Edits to an antibody Fv against a Duganella DUF4160 protein

Target, the DUF4160 domain-containing protein from Duganella (possibly one domain of it): MPAILRYKGYKFFFFSNEGLPREPVHVHVQGQGGLAKIWIEPEVTAAHSSGIPAKTMRELVRFVAEHRDYFIDMWKEYFDD

Starting Fv (heavy chain H:, light chain L:, each numbered sequentially; unprefixed residues are the target's): VH: QVQLVQSGAEVKKPGSSVKVSCKASGGIDSRYTTSWVRQAPGQGLEWMGWIAPHHRIPNYAQKFQGRVIITADESSNTAYMELNSLKSEDTAVYYCAKRGTRIKNTGGKKTRIRFDIWGQGTMVTVSS VL: DIVLTQTPLSLPVSLGDQASISCRSSQSLLNSNGNSFLHWYLQKPGQSPKLLIYKASNRASGVPDRFSGSGSGTDFTLKISRVEAEDLGVYFCSQDYDIMDTTFGAGTKLELK

Here is the predicted structure of the unmutated complex.
């Protein structure tokens, strides 16, 4: 699974089969025994979360929102979008 | 014309630190990552980490975690790599490189074109 | 870590020869779009590395068509149809399938016999 950055002990990554079938841009987050999916398009929102405290999840969503263009750029680079 | 210009060669003692600069000129988008790669004399290439200067989020190779600090100053278009606790095996040429893609439209077709731009390299010699 | 194994490590040639360099990955570099995240660089003596081929088979801008890349997944080949003096140097394959752990092959030195 291609990792695209680490932040506060969490790994942000795409699954290698993303975009087939095509989904809106999103990122997966793994760390500290938890997993999450965060939509990036059309806007940054939590999709699913397991094992991540609610306060931490809000912080991760805010981080993705602050760096939205970065995640979109990395998605386009990786998936040729 | 886009260029990456690195700081000059340095001679260091074991246990010290070095900070290498990499200035981009010619209007390259600061969203493209700046990677640091080193090459010991007569050896291959070794990736150390990268930063996206616009976002200022560094990522480090596991081998260098805890010894390397990669930073960027977007206002001066300059990235920095600092390597601490130097050892003789850290003697190498240190390169910065920027990579990215552009969309090329030719006859209504869109193609993604990868580009890489490398600095000239900075020789760091660590000797007792 | 993804290990890239290049063969040969040294390739003596005469000018005008055809040359072929292999790179094998310890795991597949192929994504769902059919792209292999394997790239080729040339480092001429005293110079920085320069991108030749990206995503297995795409020539970078300004690279002569005597250079070609092929392969997918784990096995990749760089071919030079007629070696010229400017082609001498060290060729590296590189992968960025996992961008937090980019790796390079050990290099293949293309040198005159």
């Amino acid at each position: 699974m291609p990792a695209i950055l680490r932040y506060k002990g969490y790994k942000f990554f795409f699954f290698s089969n993303e975009g087939l079938p095509r989904e809106p841009v999103h990122v997966h987050v793994q760390g500290q025994g938890g997993l999450a999916k965060i939509w990036i398009e059309p806007e940054v929102t939590a999709a699913h979360s397991s094992g991540i405290p609610a306060k931490t999840m809000r912080e991760l969503v805010r981080f993705v929102a602050e760096h939205r263009d970065y995640f979109i750029d990395m998605w386009k680079e990786y998936f040729d979008d | 014309q886009v260029q990456l210009v690195q700081s000059g060669a340095e001679v260091k003692k074991p246990g010290s630190s070095v900070k290498v600069s990499c200035k981009a000129s010619g209007g390259i988008d600061s969203r493209y990552t700046t990677s640091w790669v080193r090459q010991a004399p007569g050896q291959g290439l070794e990736w150390m980490g990268w930063i996206a200067p616009h976002h200022r989020i560094p990522n480090y190779a596991q081998k260098f975690q805890g010894r390397v600090i990669i930073t960027a100053d977007e206002s001066s278009n300059t990235a920095y790599m600092e390597l601490n606790s130097l050892k003789s095996e850290d003697t190498a040429v240190y390169y910065c490189a920027k990579r990215g893609t552009r969309i090329k439209n030719t006859g209504g077709k869109k193609t993604r074109i990868r580009f890489d731009i490398w600095g000239q390299g900075t020789m760091v010699t660590v000797s007792s | 870590d993804i290990v890239l194994t290049q063969t040969p490590l040294s390739l003596p040639v005469s000018l005008g020869d055809q040359a072929s360099i292999s790179c094998r990955s310890s795991q597949s570099l192929l994504n769902s779009n059919g792209n292999s995240f394997l790239h080729w660089y040339l480092q001429k003596p005293g110079q920085s590395p320069k991108l030749l081929i990206y995503k297995a088979s795409n020539r970078a801008s300004g690279v002569p068509d005597r250079f070609s890349g092929s392969g997918s997944g784990t096995d990749f080949t760089l071919k030079i149809s007629r070696v010229e003096a400017e082609d001498l140097g060290v060729y590296f394959c590189s992968q960025d399938y996992d961008i937090m752990d980019t790796t390079f092959g050990a290099g293949t030195k293309l040198e005159l016999k």

All structures and effects below are a model's predictions, plausible but never checked by measurement.

Step 1. Incorporating H:T111V, L:I99P and L:M100I left predicted affinity about unchanged. In CDR-L3, L:Pro99 extended the original Ile4 contact to Ala3, Met74 and Tyr78, while L:Ile100 covered Ala3 through Arg6, as methionine had. Neither CDR-H3 side chain at H:111 made steady contact. The starting design remained the current lead.

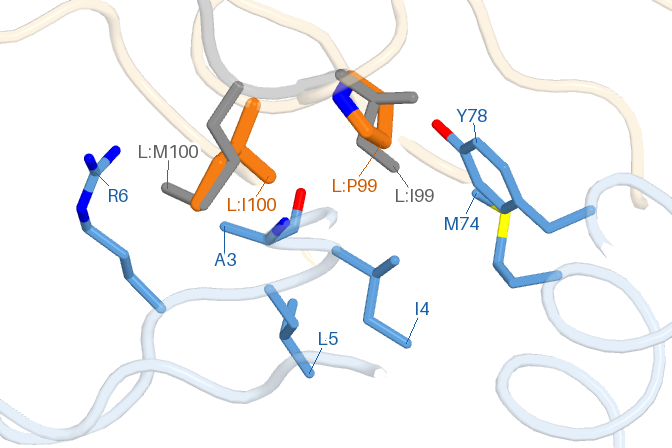
L:M100I and L:I99P near Ala3 through Arg6, Met74 and Tyr78, with old side chains gray, new ones orange and target residues blue. Each close-up shows one of several predicted models, with close polar atoms joined by dashes; the discussion ignores those that don't recur across predictions.

Step 2. H:I57L with H:T111V seemed inconsequential for modelled binding. In CDR-H2, H:Leu57 kept isoleucine's contacts with Phe63 and His67 and added Tyr70, but H:His55 lost its hydrogen bond to His67. Either aliphatic residue apparently suited this aromatic patch.

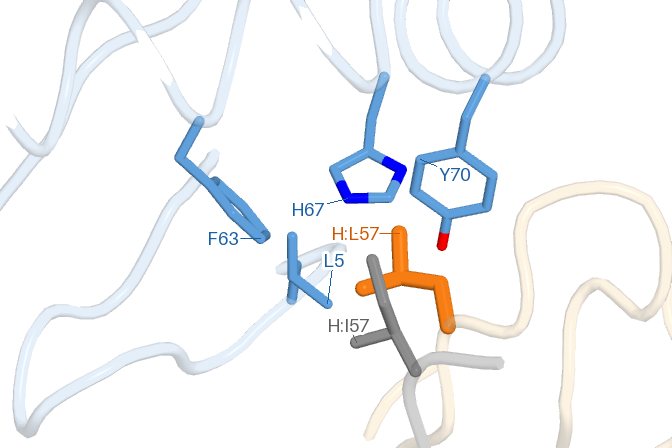
H:I57L beside Leu5, Phe63, His67 and Tyr70.

Step 3. H:T101H and L:M100Y made the Fv a poorer predicted binder, with no reliable pose. H:Thr101 in CDR-H3 had only grazed Glu77, whereas L:Met100 had lain along Ala3 through Arg6, where a rigid ring may have fitted badly.

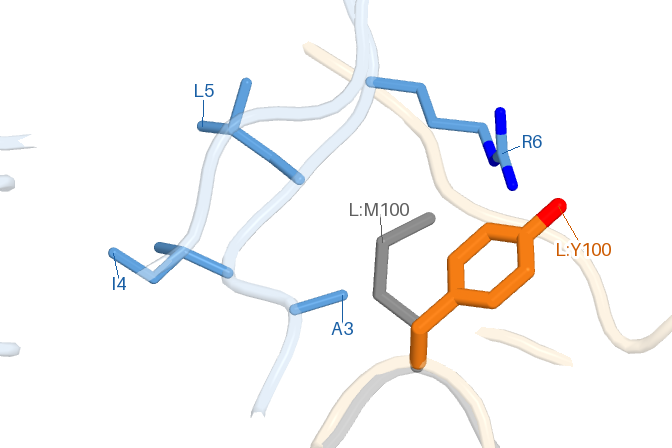
L:M100Y beside Ala3 through Arg6.

Step 4. With L:F37Y and L:Y97F installed, the Fv was predicted to be inferior. Both original rings, in CDR-L1 and CDR-L3 respectively, had rested against Tyr78. The variant could not be placed confidently, so the cost of adding one hydroxyl and removing another went unexplained.

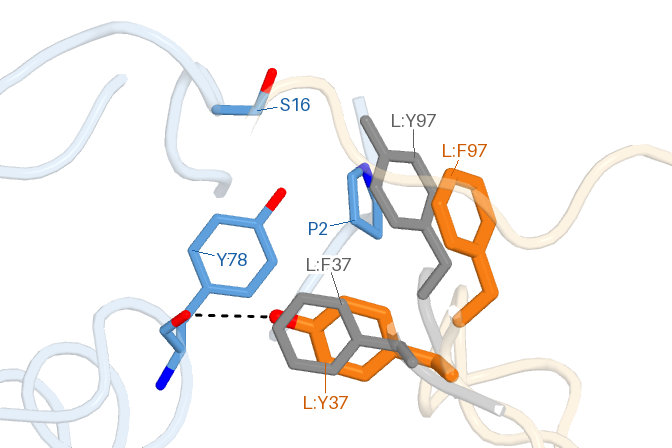
L:Y97F and L:F37Y near Pro2, Ser16 and Tyr78.

Step 5. Incorporating H:N59D, L:N33S and L:Y97W barely altered predicted affinity. H:Asp59 replaced a hydrogen bond to the Arg6 backbone with a salt bridge to that residue, and L:Ser33 preserved asparagine's bond to the Phe79 backbone. L:Trp97 left Tyr78 for Ser16. Gains and losses may have cancelled.

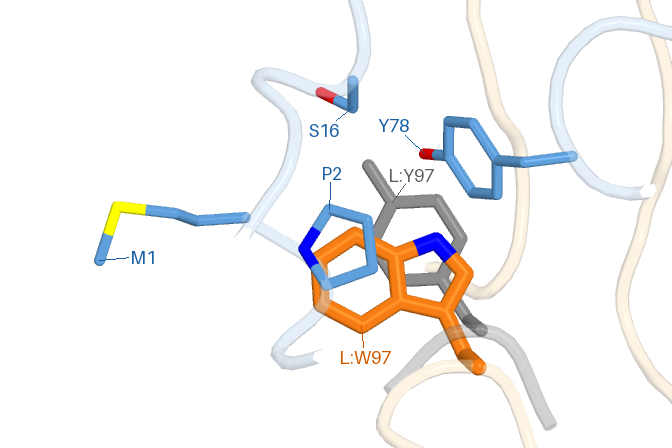
L:Y97W among Met1, Pro2, Ser16 and Tyr78.

Step 6. H:I57N, H:T101D and L:I99Y together appeared unfavorable to modelled binding, and the pose was uncertain. Possible causes included lost hydrophobic contact with Phe63 at H:57, a new negative charge near Glu77, and crowding where L:Ile99 had met Ile4.

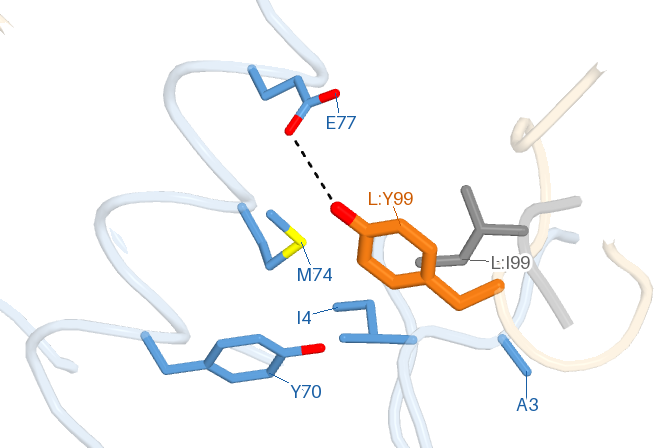
L:I99Y near Ala3, Ile4, Tyr70, Met74 and Glu77.

Step 7. H:R31K and L:S32V made little difference to predicted binding. H:Lys31, like arginine, scarcely reached Asp73. L:Val32 gave up serine's hydrogen bonds to Ser16 and lay against Asn17 and Phe79, suggesting those bonds were replaceable.

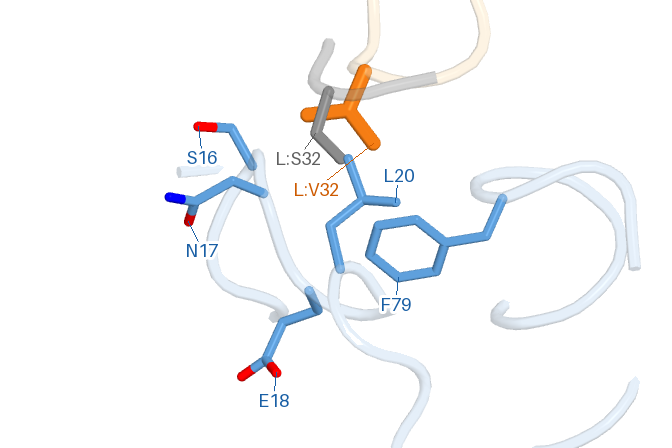
L:S32V near Ser16, Asn17, Glu18, Leu20 and Phe79.

Step 8. With H:T101L, L:S32T and L:N35T installed, the Fv was a weaker predicted binder and lacked a dependable pose. L:Asn35 had only brushed Asp80, and branched valine had been tolerated at L:32. Every replacement of H:Thr101 had accompanied a loss, though never alone.

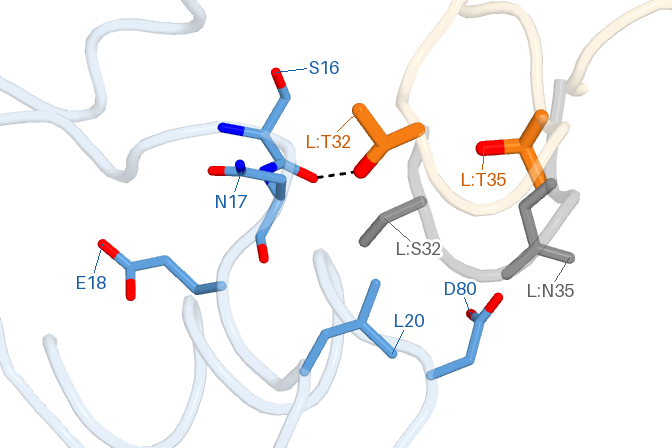
L:S32T and L:N35T near Ser16, Asn17, Glu18, Leu20 and Asp80.

Step 9. Incorporating H:T111V and L:M100I raised predicted affinity, and this variant became the current lead. L:Ile100 retained Ala3 through Arg6 and added Lys11; its branched shape may have suited the target's strand. H:Val111 still made no steady contact, while L:Tyr97 gained a hydrogen bond to the Met1 backbone. Step 1 differed only by L:I99P, so that proline apparently cancelled the benefit.

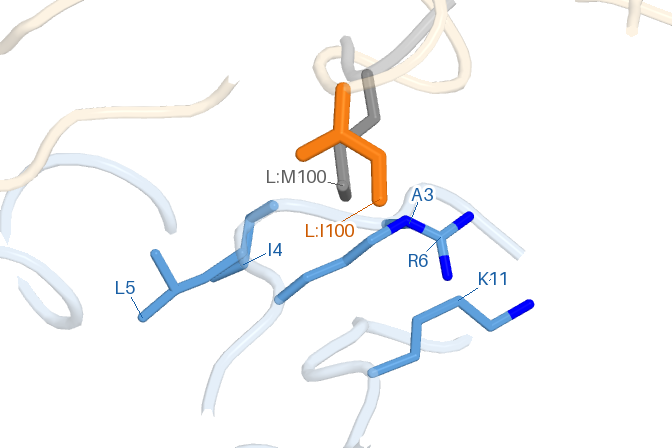
L:M100I beside Ala3 through Arg6 and Lys11.

Step 10. H:H55P, H:N59F and L:D98P, placed in the current lead, seemed strongly unfavorable to modelled binding. No trustworthy pose emerged. The replaced residues had hydrogen-bonded to Asp73, the Arg6 backbone and the Ala3 backbone, respectively. None of the new side chains could do so, and the prolines may also have distorted their loops.

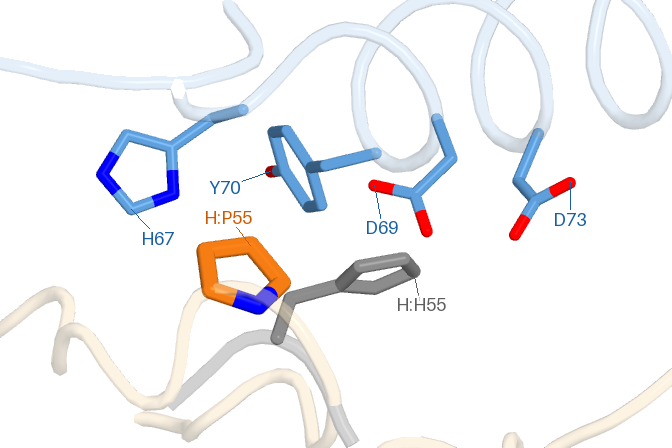
H:H55P, laid onto the earlier design's pose, near His67, Asp69, Tyr70 and Asp73.

Step 11. H:H55Y and L:D98N left the Fv binding about as well in the model, and were not retained. H:Tyr55 reproduced histidine's contacts with Asp69, Tyr70 and Asp73, adding a bond from its backbone to His67. L:Asn98 held the Ala3 backbone as aspartate had, so the charge looked dispensable.

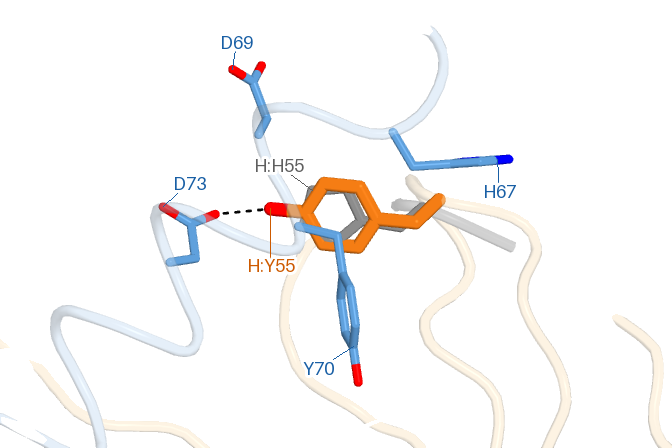
H:H55Y beside His67, Asp69, Tyr70 and Asp73.

Step 12. With H:H55Y, L:N31A and L:Y97F installed, the Fv was predicted to be far superior and became the current lead. L:Ala31 lost a hydrogen bond to the Tyr78 backbone but stayed against that residue. L:Phe97 gave up bonds to Met1 and Ser16, packing on Tyr78 and bonding to it through its own backbone. H:Tyr55 added packing on Asp73, and H:Thr101, H:Arg112 and L:Asn33 all bonded to Glu77. Trimming polar groups may have let this helix seat better, although no edit was isolated.

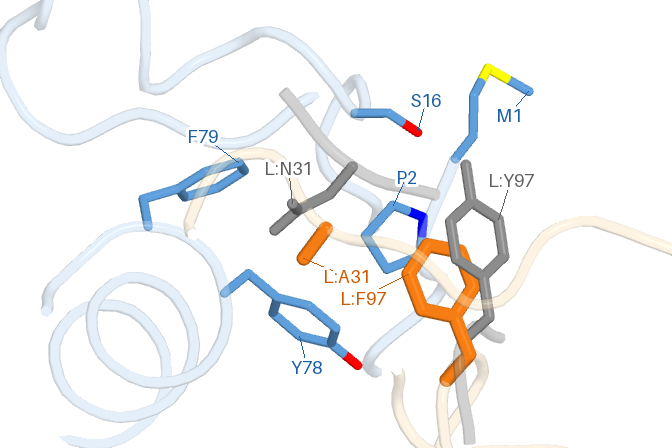
L:Y97F and L:N31A near Met1, Pro2, Ser16, Tyr78 and Phe79.

Step 13. Incorporating L:N33D and L:F37W sharply reduced predicted affinity. L:Asn33 had hydrogen-bonded to the backbones of Glu77, Tyr78 and Asp80, and L:Phe37 had lain against Tyr78; neither replacement kept steady contact. Aspartate cannot donate such bonds and was plausibly repelled by this acidic stretch, while tryptophan may have been too large.

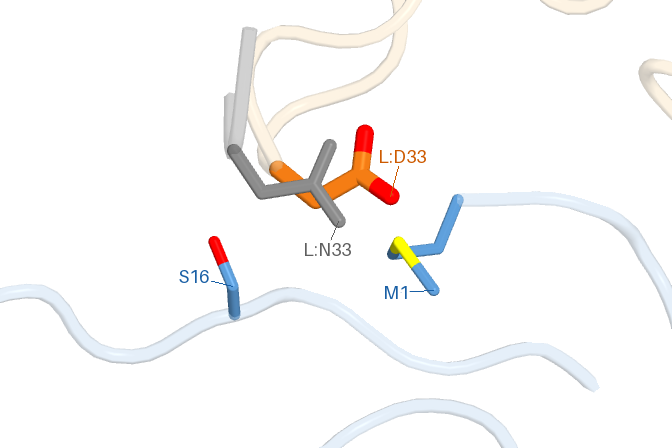
L:N33D, with the old binder laid onto the new pose, near Met1 and Ser16.

Step 14. The reversions H:Y55H, L:F97Y and L:I100M appeared highly unfavorable to modelled binding. H:His55 lacked tyrosine's contacts with Asp69 and Asp73, and L:Met100 missed Lys11, whereas L:Tyr97 matched phenylalanine's contacts. L:Ala31 remained, so it was evidently insufficient to sustain the earlier gain.

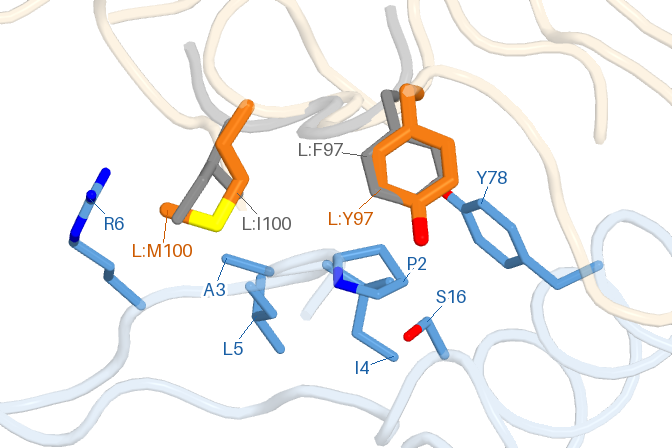
L:I100M and L:F97Y near Pro2 through Arg6, Ser16 and Tyr78.

Step 15. H:T33A, H:R112P and L:D98N made the Fv bind worse in the model. H:Pro112 lost arginine's salt bridge to Glu77 and its packing on Lys76 and Asp81, and H:Thr101 lost its Glu77 bond. This was the likeliest cause, since H:33 made no steady contact before or after, and L:Asn98 still held Ala3.

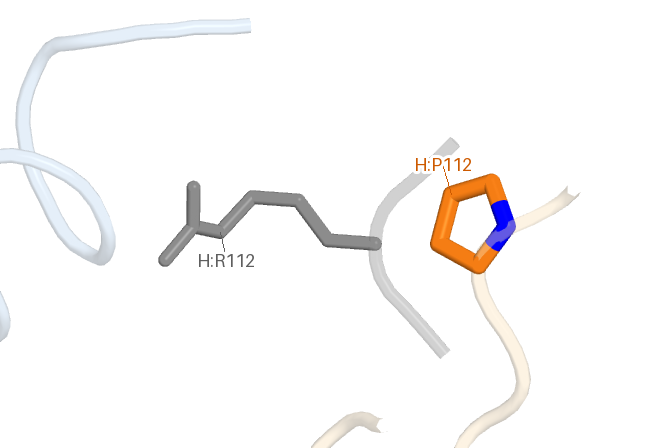
H:R112P, with the old binder laid onto the new pose and no target residue close enough to draw.

Step 16. With H:H54Y and L:D98N installed, the Fv was a superior predicted binder and became the current lead. H:Tyr54 in CDR-H2 hydrogen-bonded to Asp69, which the shorter histidine had only grazed, and H:Arg31 gained a salt bridge to Asp73. L:Asn98 kept the Ala3 bond and added packing there. Tyrosine's reach plausibly helped, but it was never tested alone.

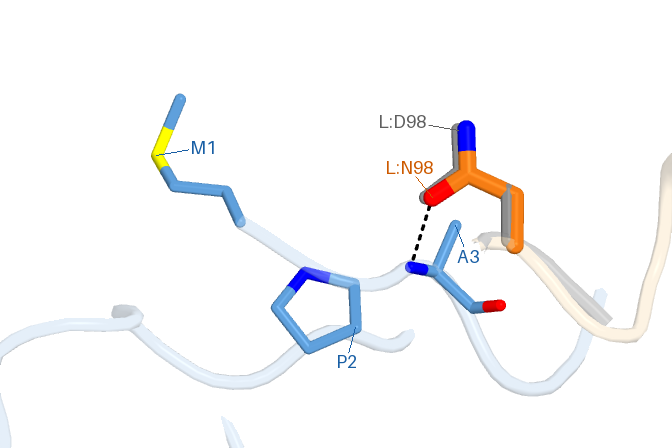
L:D98N beside Met1, Pro2 and Ala3.

Step 17. Incorporating H:N59W and H:R112K lowered predicted affinity. H:Trp59 lay against Arg6, which asparagine had by then scarcely touched, but H:Lys112 lost the Glu77 salt bridge and merely skimmed Lys76, Asp80 and Asp81. Positive charge alone seemed a poor substitute for arginine's longer, broader side chain.

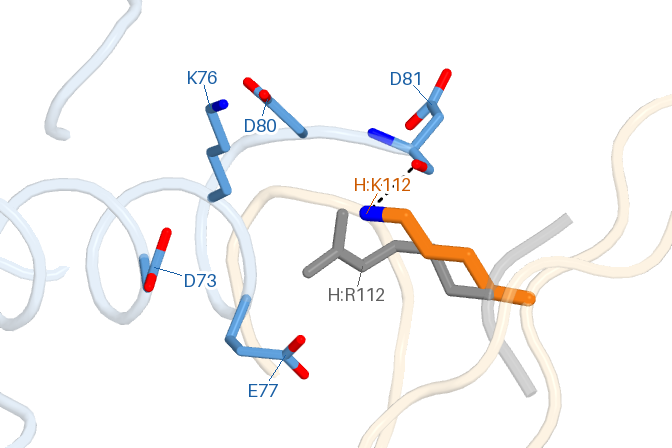
H:R112K near Asp73, Lys76, Glu77, Asp80 and Asp81.

Step 18. H:Y55W with L:F37I seemed very unfavorable to modelled binding. H:Trp55 shifted toward Leu5 and Phe63, abandoning tyrosine's contacts with Asp69 and Asp73, and H:Tyr54 lost its Asp69 bond. L:Ile37 failed to keep phenylalanine's hold on Tyr78. Either loss could have contributed.

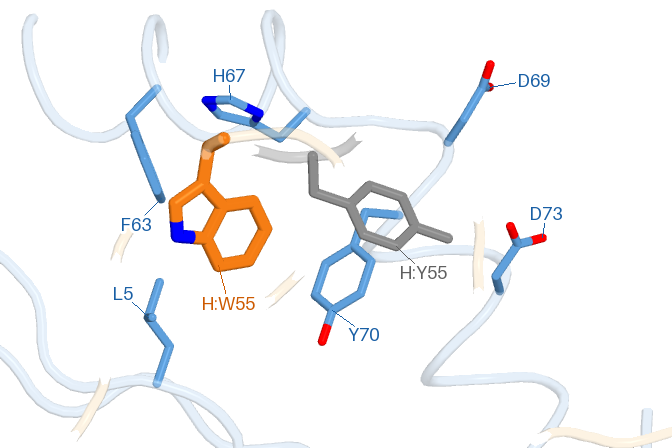
H:Y55W among Leu5, Phe63, His67, Asp69, Tyr70 and Asp73.

The best design came from step 16 and carried H:H54Y, H:H55Y, H:T111V, L:N31A, L:Y97F, L:D98N and L:M100I. Its predicted binding was far better than the starting design's, with moderate confidence in the interface.

Final Fv: VH: QVQLVQSGAEVKKPGSSVKVSCKASGGIDSRYTTSWVRQAPGQGLEWMGWIAPYYRIPNYAQKFQGRVIITADESSNTAYMELNSLKSEDTAVYYCAKRGTRIKNTGGKKVRIRFDIWGQGTMVTVSS VL: DIVLTQTPLSLPVSLGDQASISCRSSQSLLASNGNSFLHWYLQKPGQSPKLLIYKASNRASGVPDRFSGSGSGTDFTLKISRVEAEDLGVYFCSQDFNIIDTTFGAGTKLELK

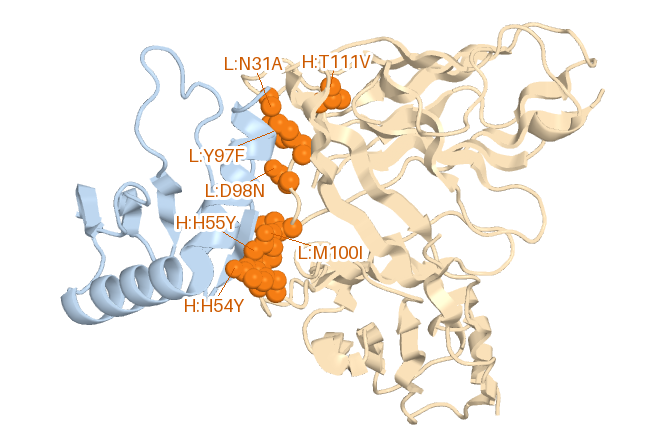
The final complex, with target pale blue, binder pale orange and side chains that differ from the start as orange spheres.

The predictions favored a binder spanning the target's N-terminal segment and C-terminal helical region. Along Ala3 through Arg6, they favored isoleucines at L:99 and L:100, with L:Asn98 bonding to the backbone. Around Tyr78, they favored L:Phe37, L:Phe97 and the small L:Ala31, with a neutral hydrogen-bond donor at L:33. Tyr70 was covered by H:Trp50 and H:Tyr55, with an aliphatic residue nearby at H:57. The acidic Asp69, Asp73 and Glu77 suited hydroxyl donors (H:Tyr54, H:Tyr55, H:Thr101) and positive partners (H:Arg31, H:Arg112, L:Lys55).

The predictions disfavored acidic residues facing Glu77 and Asp80, replacement of H:Thr101, H:Arg112 or L:Phe37, proline at H:55 or L:98, tryptophan at H:55, and tyrosine at L:99 or L:100. Every variant combined edits, so these preferences for individual positions remained inferences.